The target is a four-helix bundle copper-binding protein from Planctomycetota.

Target sequence: MDRRNVISALAAAPAAVMASTAVRADDHQHSHSHTDGLDLRCALTCSDCVAHCENCVAACLEALADGMDDMMDCIKICQDCADICRACAASDARGGPMSASIMKLCIESCKRCVAECEKHDHPECQACAKACRACIEACQAEQ

Starting minibinder: MKKPLSSQKLIIIINALKRQANQPLPPHQKKRLKRILKKFIKRLEKQEKQGGKIIDDLLKLYESLK

Co-folded model of the target and the binder:
């Protein structure tokens, strides 16, 4: 009756794939841009654009719930823009080899988002258009 | 008498609402999302098509925000 070692050592922690990597804002190995501090502006404006696009989607959903059936394009365009700007902010901040291609897509997506959001009188849509314009300008300057 | 929402539009709306709910939301944004969910539930109840499954999904989402 001496089974002191029956303790199963397998605490099956759910696979903690810790993807909690600090996003480095600088490239410590290669300084390829002539204005390295400017590279953060695209990433930071993309992050701000994400927040505004998600807030705009919420406003479009509320307007649609109230019977404004012409909000479907705004929802789709702003969701795409939020997703693309998330990828752009992350890739640009780390100087990834795909960042130039993602940035071009981000600029295109923000232009579509501006055109759609300006059609709508909601403050969230107007703020989103303004944030997307700032993102376009910052990311174009980095191209 | 609002226009009935088509099945295709409902799929887009429901997925957008789930996406909003899956974000970290500060309290004022949770309150807004709850209001939006209530409005959609009321709109679907008036739509004579049986949106019972969709209404149940929206109610579950509403309760998850409490």
């Amino acid at each position: 009756m001496d089974r002191r070692n029956v303790i199963s050592a397998l605490a099956a922690a759910p696979a903690a794939v810790m993807a909690s990597t600090a996003v480095r804002a600088d490239d410590h190995q290669h300084s390829h841009s002539h204005t390295d501090g400017l590279d953060l502006r695209c990433a930071l404006t993309c992050s701000d654009c994400v927040a505004h696009c998600e807030n705009c989607v919420a406003a479009c959903l509320e307007a649609l719930a109230d019977g404004m059936d012409d909000m479907m394009d705004c929802i789709k365009i702003c969701q795409d823009c939020a997703d693309i700007c998330r990828a752009c902010a992350a890739s640009d901040a780390r100087g990834g080899p795909m960042s130039a291609s993602i940035m071009k897509l981000c600029i295109e997506s923000c232009k579509r988002c501006v055109a759609e959001c300006e059609k709508h009188d909601h403050p969230e849509c107007q703020a989103c258009a303004k944030a997307c314009r700032a993102c376009i300008e910052a990311c174009q300057a980095e191209q | 008498m609002k226009k009935p929402l088509s099945s295709q539009k409902l799929i887009i709306i429901i997925n957008a609402l789930k996406r909003q709910a899956n974000q970290p939301l500060p309290p004022h944004q949770k309150k807004r999302l709850k209001r939006i969910l209530k409005k959609f539930i009321k709109r679907l109840e008036k739509q004579e098509k049986q949106g019972g499954k969709i209404i149940d999904d929206l109610l579950k989402l509403y309760e998850s925000l409490k």

None of these binders was made or tested; their structures and binding effects are all predictions.

## Mutant 1

The first mutant swapped binder residues K to E at position 9, I to V at 13 and Q to D at 50. It was predicted to bind more tightly and became the running best. In the first helix, positions 9 and 13 stayed against target M72, though the shorter valine lost target L64. Loop position 50 remained off the interface. These contacts did not explain the gain.

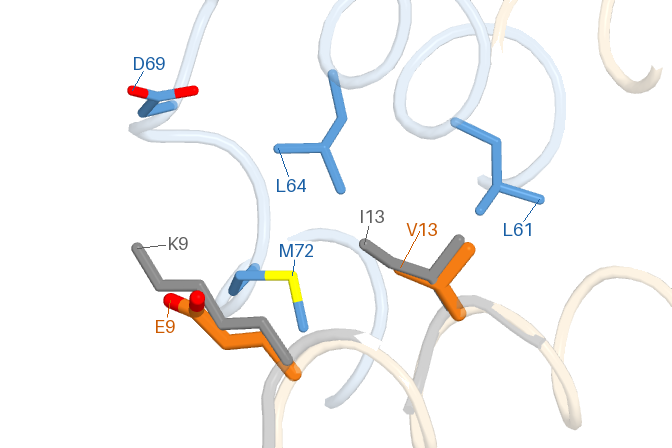
I to V at 13 and K to E at 9 near target L64 and M72, with old side chains gray, new ones orange and target residues blue. Only one of the repeated predictions is pictured each time, with dashes for its possible hydrogen bonds; the description keeps to bonds found in a majority of the models.

## Mutant 2

Swapping I to L at position 12, Q to I at 23 and H to R at 28 left predicted binding about the same, so the running best stood. Leucine kept target M72 and K76 and added I75, position 23 stayed against target E54, and position 28 made no lasting contact.

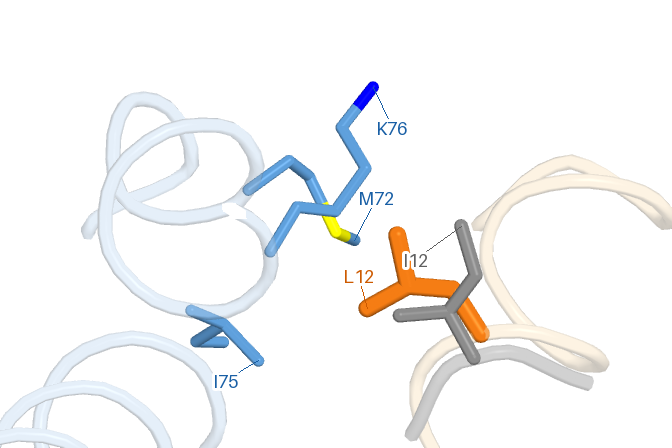
I to L at 12, with target M72, I75 and K76.

## Mutant 3

With A to F at position 16 and R to Y at 32, the design was predicted to bind far more weakly. Phenylalanine spread from target L61 onto V57 and Q79, while binder L17 and Q20 lost contacts, suggesting crowding. In the second helix, tyrosine lay against target A58 but gave up arginine's salt bridges to target E62 and E124.

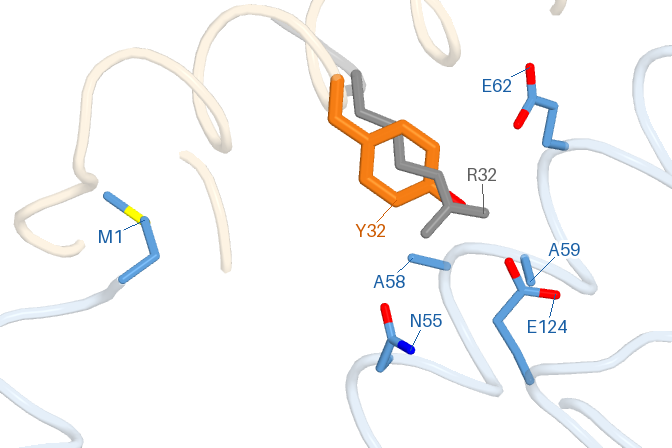
R to Y at 32, with target N55, A58, E62 and E124.

## Mutant 4

Next came L to N at position 5 and Q to Y at 29, predicted to bind much more weakly. Loop residue L5 had only grazed target L64, and asparagine lost that touch. Tyrosine newly reached target N55. Such small contact changes left the large drop unexplained.

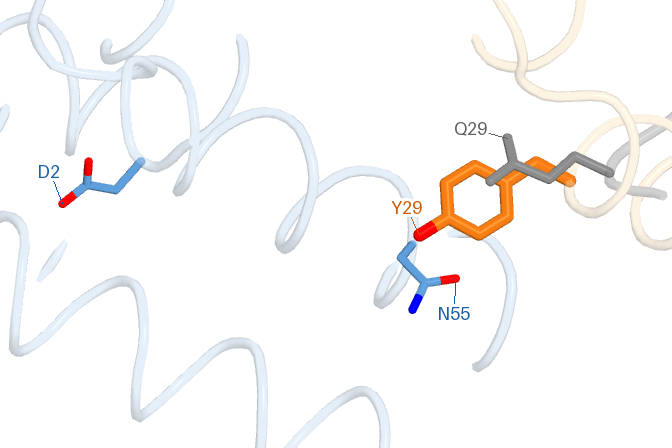
Q to Y at 29, with target D2 and N55.

## Mutant 5

Two loop swaps, K to L at position 2 and Q to L at 23, gave tighter predicted binding and a new running best. The leucines kept the old partners, target G67 and E54 respectively, and binder Q20 gained target V57. Nonpolar side chains may have been easier to bury at these edges.

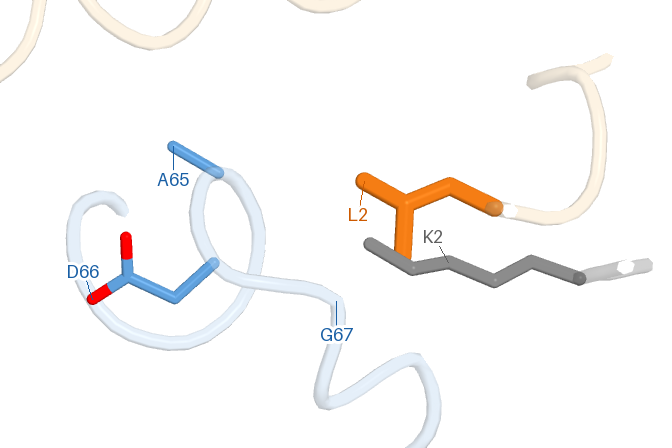
K to L at 2, with target A65, D66 and G67.

## Mutant 6

This mutant combined I to V at position 12, I to F at 36 and K to Q at 39, and was predicted to bind far more weakly. Valine lost target M72, and glutamine lost the salt bridges to target E62 and D66. Phenylalanine left target A58 and E62 for A65, apparently displacing binder F40 from the target's nonpolar patch.

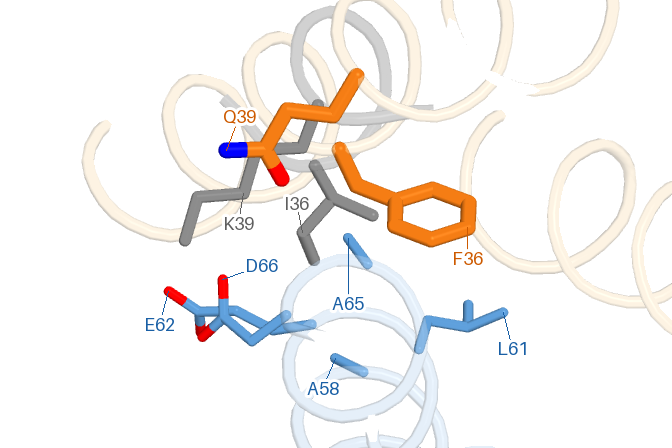
I to F at 36 and K to Q at 39, with target A58, L61, E62, A65 and D66.

## Mutant 7

After L to E at position 2, R to S at 19 and R to N at 43, predicted binding hardly moved, and the running best stayed. Glutamate lost target G67. Salt bridges vanished from position 19 to target E54 and D83, and from 43 to target D69. Removing R19 also relieved a like-charge approach to target R86, perhaps offsetting the loss.

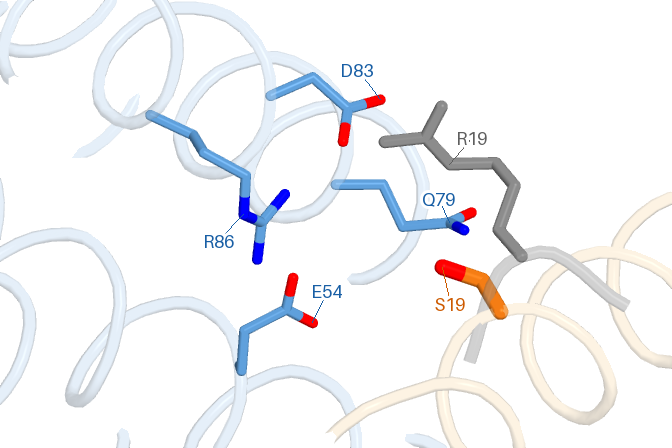
R to S at 19, with target E54, Q79, D83 and R86.

## Mutant 8

Swapping E to H at position 9, R to V at 19 and K to T at 39 gave a design predicted to bind more weakly. Histidine kept target M72, while valine dropped R19's salt bridges. Threonine reached only target A65, abandoning E62 and D66. Since R19 had just proved replaceable, losing K39 seemed the likelier cause.

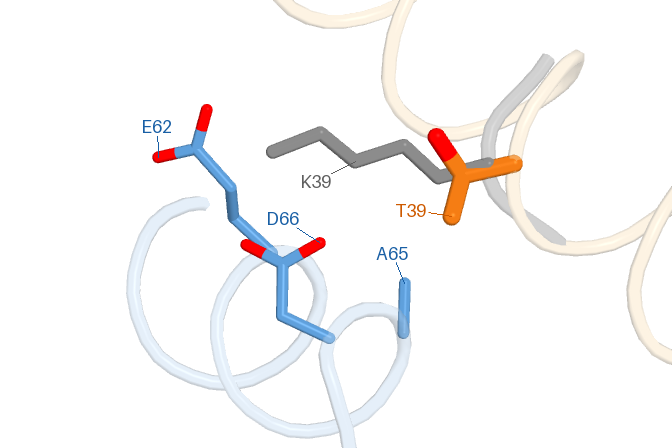
K to T at 39, with target E62, A65 and D66.

## Mutant 9

With A to P at position 16, L to T at 23 and F to Y at 40, predicted binding was weaker. Tyrosine added hydrogen bonds to the backbone of target L61 and A65 but lost L64, and threonine let go of target E54. Proline added target V57 and Q79 but may have distorted the first helix, since binder Q20 lost contacts.

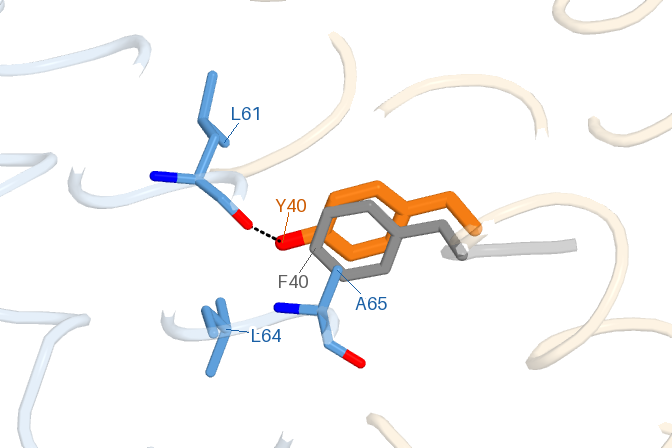
F to Y at 40, with target L61, L64 and A65.

## Mutant 10

The swaps A to E at position 16, R to E at 32 and R to Y at 43 were predicted to weaken binding greatly. The new glutamates faced target E54 and E62 respectively, probably repelling them. The salt bridges from 32 and 43 disappeared, the binder shifted, and its Q20 lost hydrogen bonding to target E54.

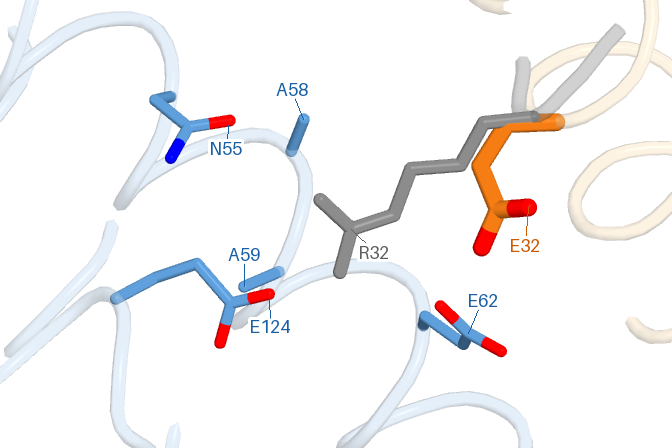
R to E at 32, with target N55, A59, E62 and E124.

## Mutant 11

A mutant with E to P at position 9, H to N at 28 and K to R at 39 was predicted to bind more weakly. Position 9 kept target M72, and 28 stayed clear. Arginine preserved the salt bridges but lost lysine's snug fit along target E62, A65 and D66. Charge alone may not have sufficed, though a helical proline was also suspect.

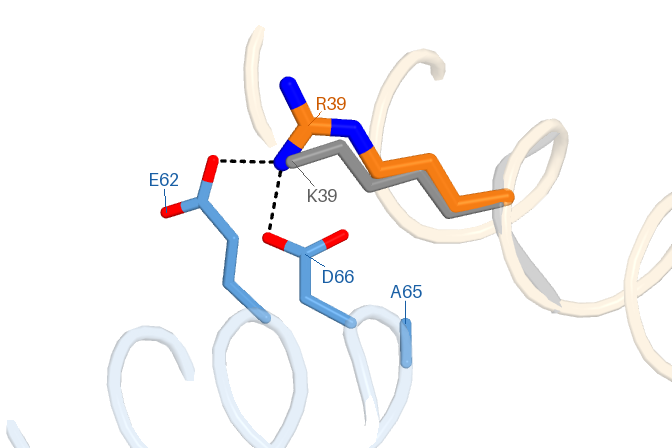
K to R at 39, with target E62, A65 and D66.

## Mutant 12

Swapping P to S at position 26 and F to H at 40 made no real difference to predicted binding, and neither was kept. Loop position 26 lay off the interface. Histidine retained target L64 and A65 and traded nonpolar contact with L61 for a hydrogen bond to its backbone, apparently an even exchange.

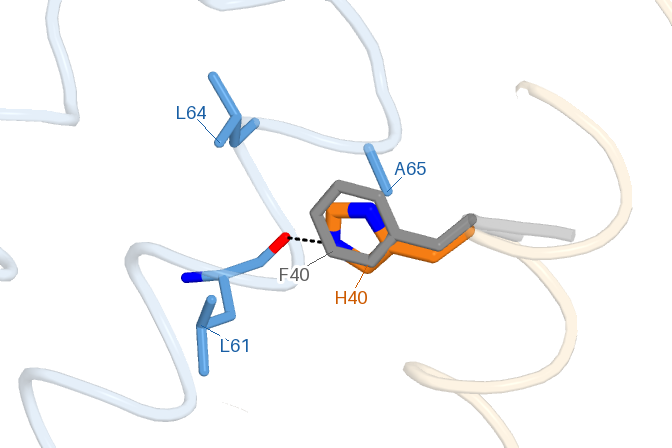
F to H at 40, with target L61, L64 and A65.

## Mutant 13

Here I to K at position 12, R to A at 35 and K to E at 39 gave far weaker predicted binding. Lysine kept target M72 and K76, though binder E9 lost M72. Alanine removed a salt bridge to target E62, and glutamate replaced K39's bridges with a like charge beside target D66. This acidic stretch evidently preferred positive partners.

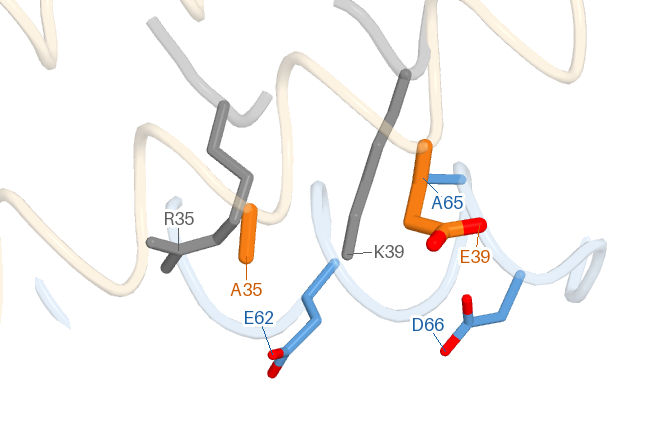
K to E at 39 and R to A at 35, with target E62, A65 and D66.

## Mutant 14

With R to H at position 19, P to F at 24 and Q to F at 29, the design was predicted to bind more weakly. Histidine hydrogen-bonded to target E54 but lost D83, and position 24 stayed clear. F29 settled onto target A58 as binder Q20 left it, so the ring may have intruded.

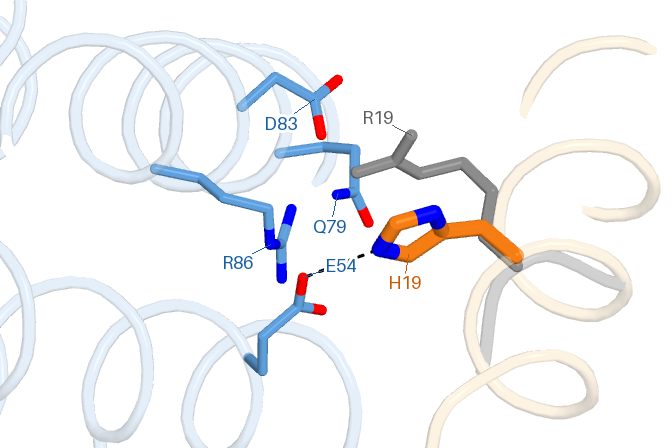
R to H at 19, with target E54, Q79, D83 and R86.

## Mutant 15

Swapping M to Q at position 1, F to Y at 40 and K to G at 49 was predicted to tighten binding, making this the running best. Loop positions 1 and 49 made no lasting contact, though binder L2 gained target D66. Tyrosine hydrogen-bonded to the backbone of target L61 and A65, this time keeping L64 too. That plausibly helped, although the swap was never tried alone.

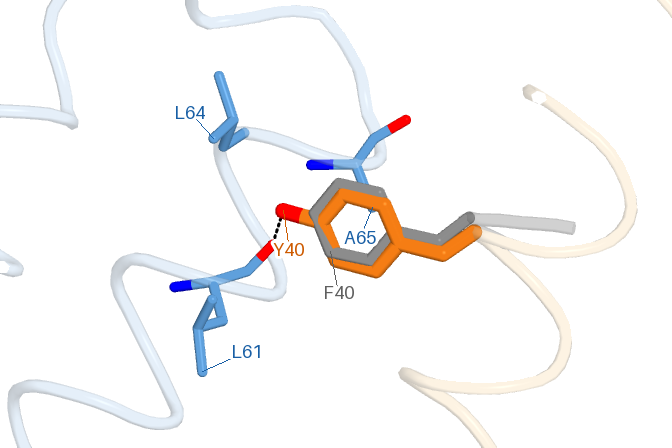
F to Y at 40, with target L61, L64 and A65.

## Mutant 16

The swaps S to P at position 7, E to R at 45 and G to T at 51 left predicted binding essentially unchanged and were not kept. None of these positions engaged the target before or after.

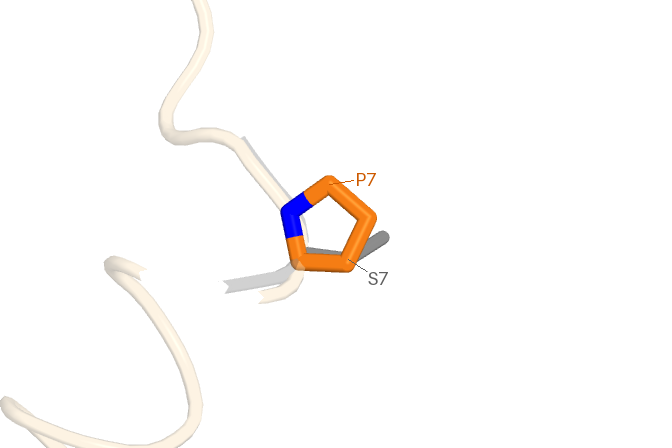
S to P at 7, with no target residue close enough to draw.

## Mutant 17

When S to P at position 7 came with K to R at 38 and I to A at 54, predicted binding again held level, and the running best remained. These sites, one in each binder helix, all lay off the interface.

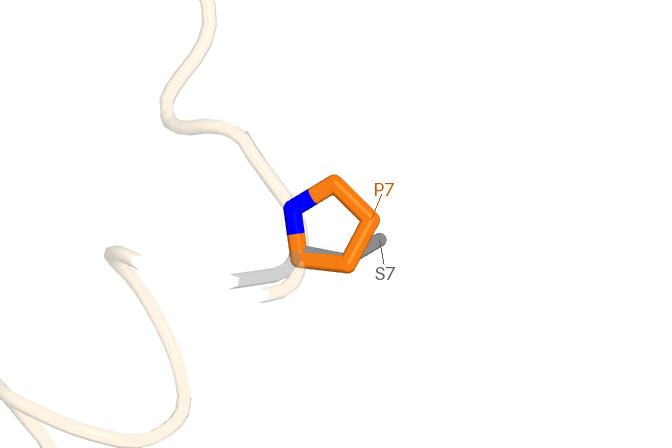
S to P at 7, with no target residue in range.

## Mutant 18

With I to L at position 12, R to A at 19 and R to Q at 43, the mutant was predicted to bind about as tightly as the running best. Leucine again added target I75. The salt bridges to target D83 and D69 disappeared, while binder Q1 and L2 formed backbone hydrogen bonds with target D66 and A65, possibly compensating.

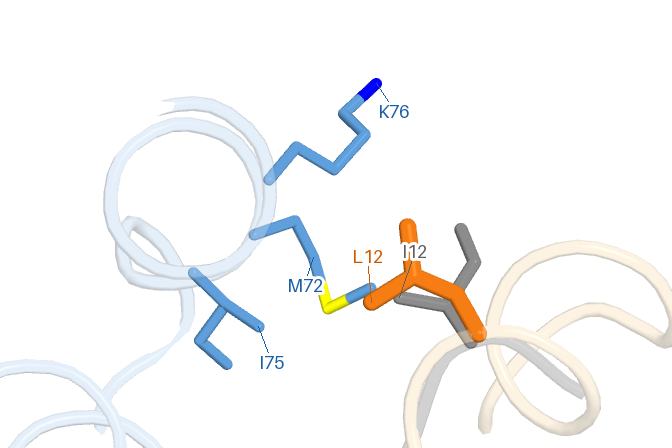
I to L at 12, with target M72, I75 and K76.

## What the predictions favored

The best design overall was mutant 15, carrying the swaps of mutants 1, 5 and 15. It had a confidently modelled interface and was predicted to bind far more tightly than the start.

Final sequence: QLKPLSSQELIIVINALKRQANLPLPPHQKKRLKRILKKYIKRLEKQEGDGGKIIDDLLKLYESLK

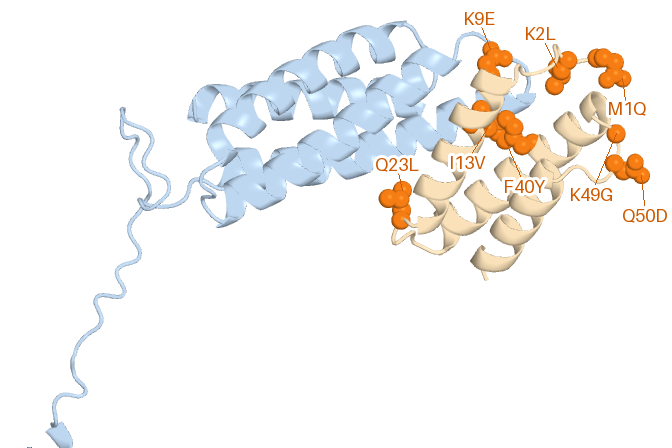
The final complex, with the target pale blue, the binder pale orange and side chains that differ from the start as orange spheres.

Because swaps came in groups, each positional lesson was an inference. The predictions favored nonpolar cover for the target's A58, L61, L64 and A65, supplied by a small binder A16, L17, I36 and a ring at 40, ideally a tyrosine that also reached the target backbone. Isoleucine or leucine at 12 suited target M72, leucines suited loop positions 2 and 23, and binder Q20 hydrogen-bonded to target E54.

They also favored positive side chains facing target E62, D66 and E124: arginine at 32 and lysine at 39. Every mutant that replaced either was predicted to bind more weakly, whereas the arginines at 19 and 43 appeared more dispensable. The changes to avoid were acids at 16, 32 or 39, bulky rings at 16, 29 or 36, and prolines at interface positions in the first helix.